Client: What surface does the binder cover on this target, a transmembrane protein from flowering plants?

Consultant: A largely hydrophobic face of its helices, rich in leucine, alanine and glycine, with a few polar residues. The structures and binding effects here are all computed, and none is measured.

Client: The target sequence is: MDPKLWHKVAGISGVAALGLGTYGAHFFKPQNPSYKDVWQTASLYHLVHTAALLGAPLTKNPNIFGGLLTTGILAFSGTCYTVAYLEDRKYSTLAPFGGFAFIAAWGSLLF

The starting minibinder is: NIVRGVAAGVLSQQQHNVDEAREEVEEAKREGKSKKEIAAAEKRLKVQELALKVMQATIRIVLDAQN

Backbone model:
């Protein structure tokens, strides 16, 4: 497996996080202000776990750690961005799954 | 290289988020917001600061491993 795969994934995720963070700070104007908080939570988890992706090649199981982090970013942060943008919490179904993927990623470091 | 570029970008954005959260606390105090509103802003700041510290530690380890 290419050890630089997870650096490339982190690069893609990082660009997305910077763009979405900038959008949330300057251009996202939801009718209900509580959705700014949802967007900010999505951005926070996206940034933290993008930084963690940089470390995936250093782990015993880079594909498990990196794959679970990527799944968590897509499922948790992606869902939260979607919920915030559409202002409709019925789209929040995958967020708990994304949270579990993050937990599994960090737990995988124990083995 | 990609690792240094991503590290710099995410740290810069998170530092900006911390600075914004800190200004929210100062503005809430300056405007005389309720104790509950100030406490909420301070909690948001603490969360952002913790995230920055975790990211810095992670990135330090990653960059040290490249050397």
């Amino acid at each position: 497996m290419d050890p630089k795969l997870w650096h490339k994934v982190a690069g893609i995720s990082g660009v997305a996080a910077l763009g979405l963070g900038t959008y949330g700070a300057h251009f996202f104007k939801p009718q209900n202000p509580s959705y700014k908080d949802v967007w900010q939570t999505a951005s926070l988890y996206h940034l933290v776990h993008t930084a963690a992706l940089l470390g995936a090649p250093l782990t015993k199981n880079p594909n498990i750690f990196g794959g679970l982090l990527t799944t968590g970013i897509l499922a948790f942060s992606g869902t939260c961005y979607t919920v915030a943008y559409l202002e409709d919490r019925k789209y929040s179904t995958l967020a708990p799954f994304g949270g579990f993927a993050f937990i599994a990623a960090w737990g995988s470091l124990l083995f | 290289n990609i690792v240094r570029g991503v590290a710099a970008g995410v740290l810069s954005q998170q530092q900006h988020n911390v600075d914004e959260a800190r200004e929210e606390v100062e503005e809430a105090k300056r405007e005389g917001k309720s104790k509950k509103e100030i406490a909420a802003a301070e909690k948001r700041l603490k969360v952002q600061e913790l995230a920055l510290k975790v990211m810095q530690a992670t990135i330090r380890i990653v960059l040290d491993a490249q050397n």

How do they meet?

Consultant: Through two binder helices. In the first, I2 and V3 lie against target H7, while V6, V10 and Q13 cover target A10, L18, L47, T50 and L54. In the second, A51, M55, I59, V62 and A65 follow the target from L44 to L58. Each variant changes the binder and is compared with the incumbent, the best design so far.

Client: What does M55N+A65E do?

Consultant: Predicted affinity is far lower. In the second helix, M55 covers target L47, V48 and A51, and A65 meets target L58. The variant cannot be placed reliably. Polar side chains probably suit these greasy spots poorly, though the changes aren't tested separately.

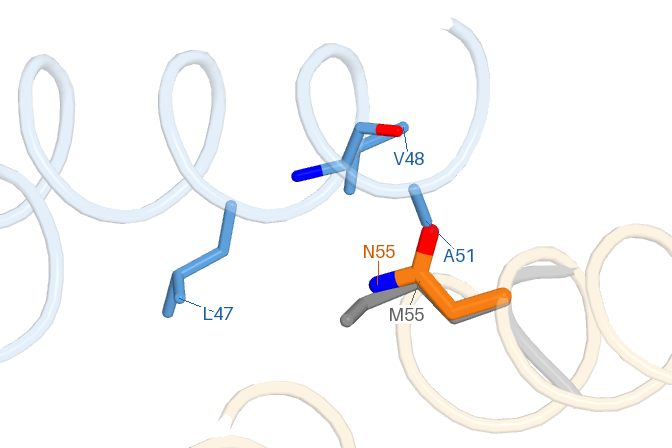
M55N overlaid on the earlier pose near target L47, V48 and A51, with the old side chain gray, the new orange and target residues blue. Here and below, any dashes link polar atoms that lie close in one sampled model; the text goes by what most predictions agree on, which may be fewer bonds.

Client: And Q14K, in the first helix?

Consultant: The calculation strongly disfavors it. Q14 only grazes target L44 and L47, yet with lysine the pose becomes uncertain. A charge beside those leucines may be costly.

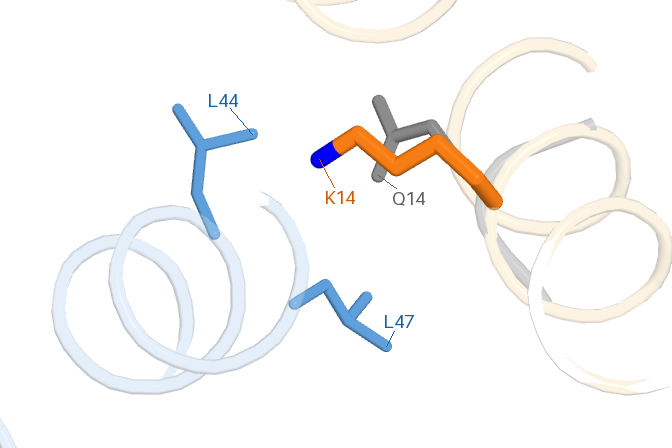
Q14K overlaid on the earlier pose, with target L44 and L47.

Client: What about V6W?

Consultant: It is predicted to bind much worse. V6 rests against target A10 and L54, and tryptophan leaves no dependable binding mode. Its large ring system probably lacks room.

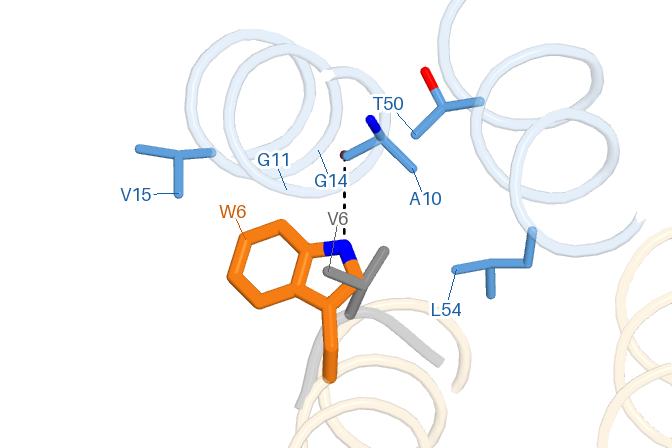
V6W with target A10, G11, G14, V15, T50 and L54.

Client: How does A51K+A65K fare?

Consultant: By the model, it is far less likely to bind. The binder's alanines touch target L44 and L58 respectively, and with lysines the placement is unreliable. Either long, charged side chain could be a poor partner for leucine.

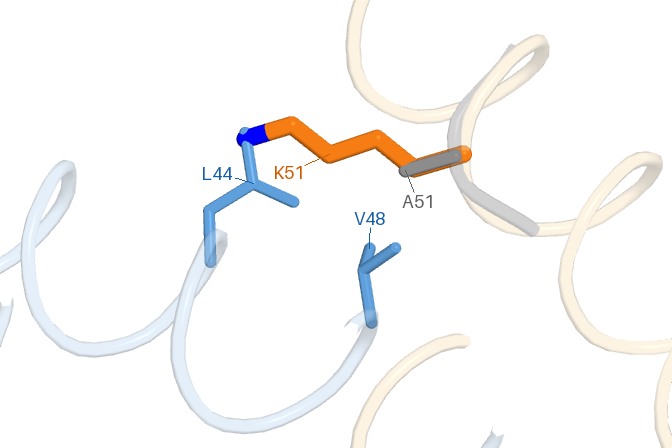
A51K overlaid on the earlier pose, with target L44 and V48.

Client: And G9L+T58I?

Consultant: Computed binding goes up, making this the incumbent. Binder G9 hardly reaches target L18, whereas leucine settles against both G14 and L18. Binder I58, like threonine, only brushes target A51 and A52, but also skims W106. Binder V6 gains target G11. Leucine plausibly fills the space over a target glycine, though neither change can claim the credit alone.

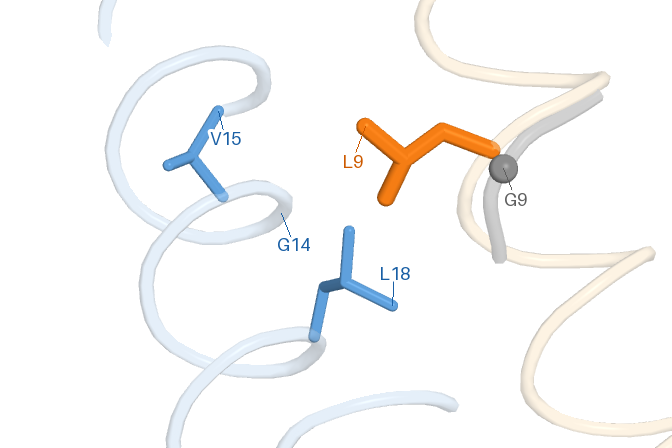
G9L with target G14, V15 and L18.

Client: What happens with H16F?

Consultant: The calculation favors it, and it is carried forward. The histidine lightly touches target H26; phenylalanine instead lies against A25, where a nonpolar ring probably suits the methyl group. Along the same helix, binder Q13 gains target G21 and binder N17 hydrogen-bonds to target S43.

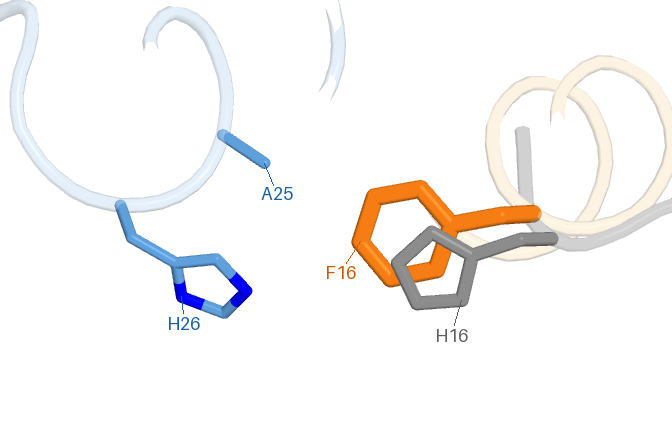
H16F with target A25 and H26.

Client: And L9F?

Consultant: Predicted affinity is much lower. The incumbent's L9 nestles against target G14, V15 and L18, while the phenylalanine variant has no trustworthy pose. The site seems to accommodate leucine better than a larger, rigid ring.

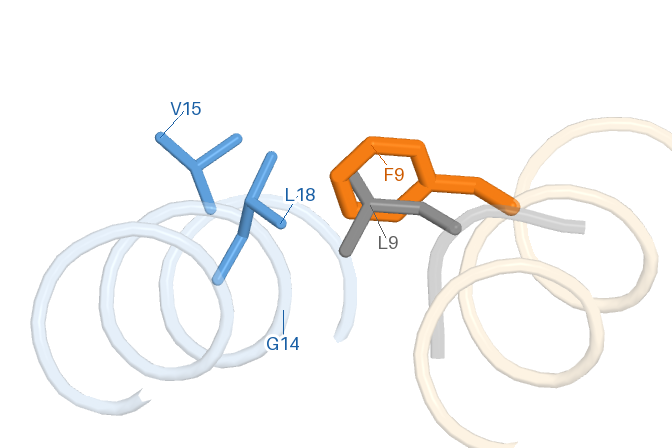
L9F with target G14, V15 and L18.

Client: What does M55L+I58L give?

Consultant: Computed binding goes down sharply. The incumbent has M55 across target L47, V48 and A51, and I58 loosely near target A51, A52 and W106; the variant's placement is uncertain. Both changes stay hydrophobic, so shape probably matters, at one position or both.

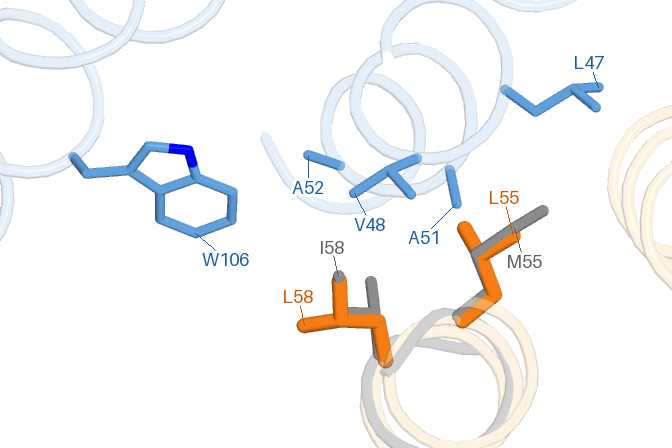
M55L+I58L overlaid on the earlier pose, with target L47, V48, A51, A52 and W106.

Client: How about A40K+I58M?

Consultant: This variant is predicted to bind better and becomes the incumbent. Methionine sits firmly against target A51, A52 and W106, which isoleucine only skims, perhaps because an unbranched chain reaches farther. Binder A40 has no lasting contact, while lysine just reaches the oppositely charged target D37. Either change or both could help.

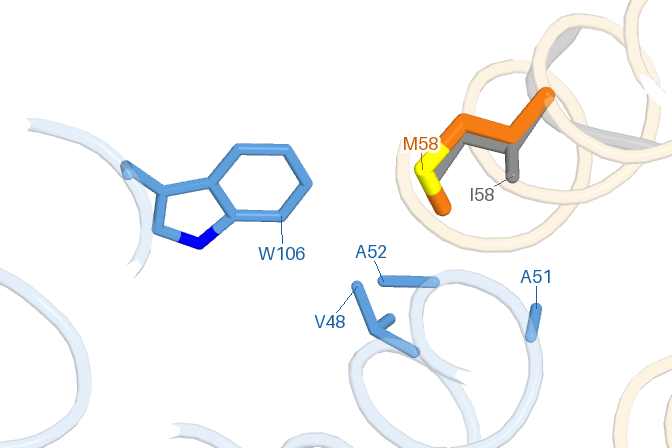
I58M with target V48, A51, A52 and W106.

Client: And A7S+Q14I?

Consultant: It is strongly disfavored by the calculation. In the incumbent, A7 grazes target L54 and Q14 now rests on target L47. The variant finds no reliable pose. Serine adds polarity near a leucine, and isoleucine branches close to the backbone; either might disturb the fit.

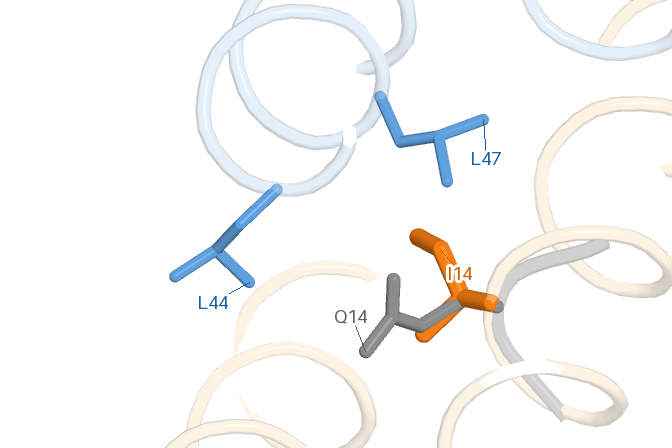
Q14I overlaid on the earlier pose, with target L44 and L47.

Client: What does V6W do on the present incumbent?

Consultant: Again it is far less likely to bind, by the model. Valine now sits among target A10, G11 and L54, and tryptophan leaves the pose unresolved. The changes carried forward apparently make no room for it.

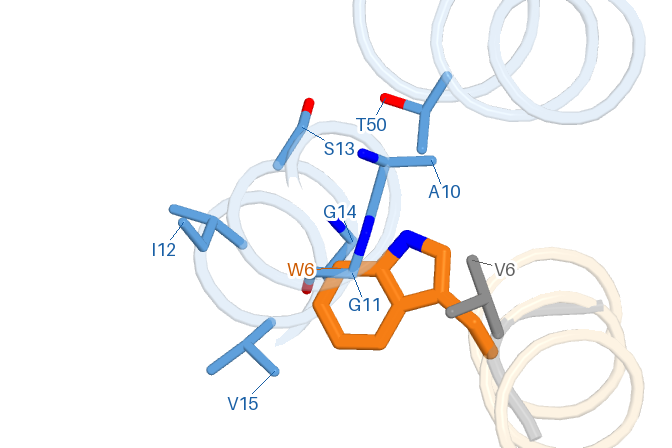
V6W overlaid on the earlier pose, with target A10, G11, I12, S13, G14, V15 and T50.

Client: And E20G?

Consultant: Predicted affinity is far lower. Glutamate has only a glancing contact with target A25, and glycine keeps none steadily. That hardly explains so large a drop; glycine may instead loosen the binder's first helix.

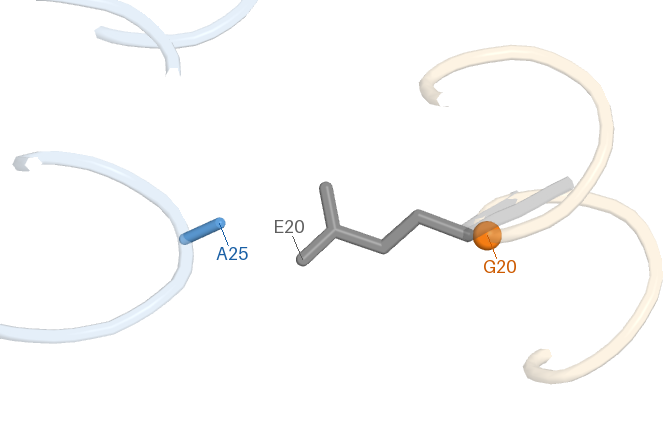
E20G with target A25.

Client: What about V6N+Q14Y?

Consultant: It is predicted to bind much worse. V6 fits against target A10, G11 and L54, and Q14 against target L47, but the variant cannot be positioned with confidence. Asparagine may be too polar for its site, or tyrosine too bulky.

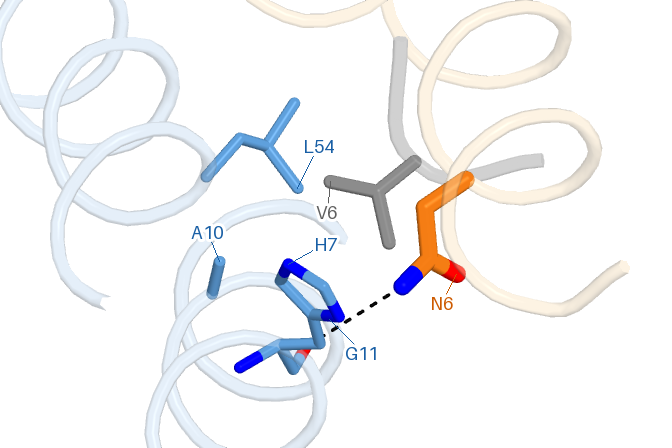
V6N with target H7, A10, G11 and L54.

Client: How does A7M fare?

Consultant: Computed binding goes down steeply. Alanine only just meets target L54, and methionine leaves no convincing pose. That light contact may mark a tight space, though the contacts alone don't settle it.

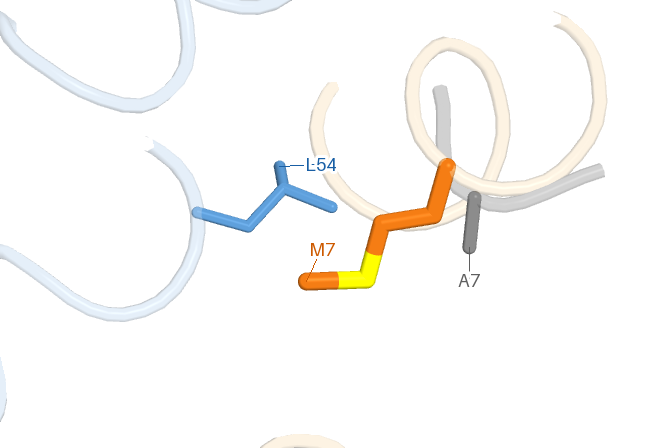
A7M overlaid on the earlier pose, with target L54.

Client: And R44K, in the second helix?

Consultant: By the model it is more likely to bind, so it becomes the incumbent. Arginine and lysine both form a salt bridge with target D37, as suits a positive charge beside an aspartate. The contacts don't explain the preference.

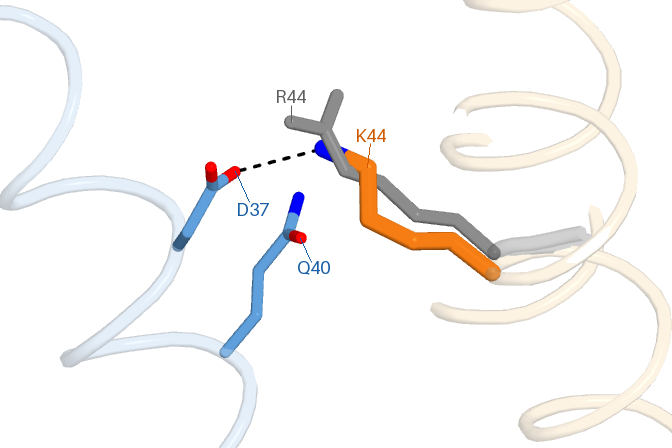
R44K with target D37 and Q40.

Client: What does I59T+I61A do?

Consultant: The calculation disfavors it heavily. I59 presses against target A51, whereas threonine merely brushes A51 and L54. Alanine gives up I61's faint contact with target L58, and binder M58 loses target W106. Binder E24 gains a hydrogen bond to target Q40, which apparently cannot offset the thinner hydrophobic contact.

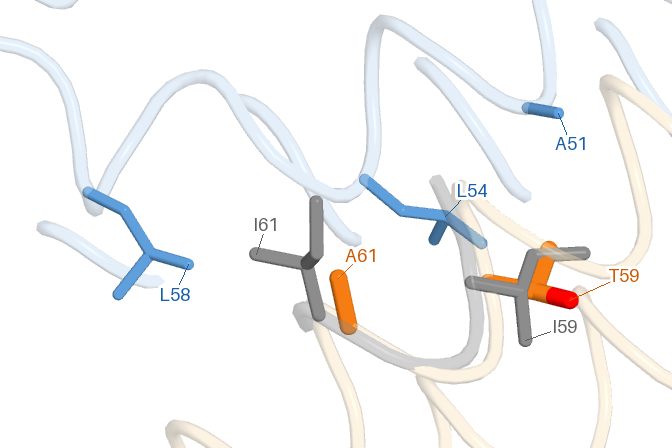
I59T+I61A with target A51, L54 and L58.

Client: Which design comes out best?

Consultant: The one carrying G9L+H16F+A40K+R44K+T58M. It has a confidently modelled interface and is predicted to bind far better than the start.

Its sequence is: NIVRGVAALVLSQQQFNVDEAREEVEEAKREGKSKKEIAKAEKKLKVQELALKVMQAMIRIVLDAQN

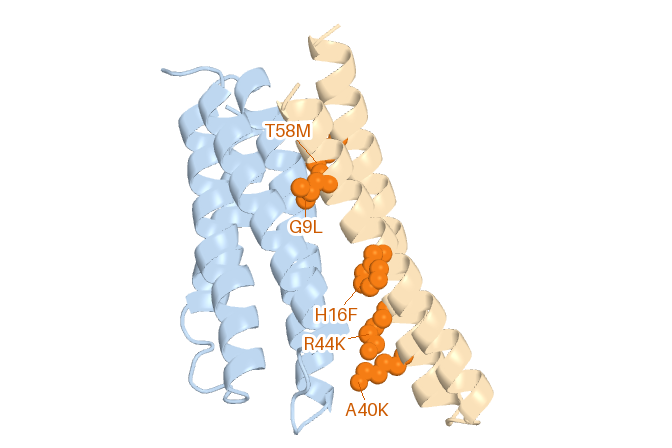
The whole final complex, with the target pale blue, the binder pale orange and side chains that differ from the start as orange spheres.

Client: So what does this target want from a binder?

Consultant: The predictions favor closely fitted hydrophobic side chains on both helices. On the first, that means V6 against target A10, G11 and L54, L9 over target G14, V15 and L18, V10 on target L47 and T50, and F16 on target A25. On the second, they favor methionines at 55 and 58, spanning target L47, V48, A51, A52 and W106, with I59 and V62 alongside and alanines at 51 and 65. Several of these preferences rest on paired changes, and V10 and V62 are never varied.

The favored design also keeps Q13 and Q14 against target L47, N17 hydrogen-bonded to target S43, and K44 paired with target D37.

The calculations argue against aromatic bulk at binder 6 and 9, methionine at 7, lysine at 14 and glycine at 20. Paired changes also caution against adding polar or charged groups over the leucine-rich face, or trimming the isoleucines at 59 and 61.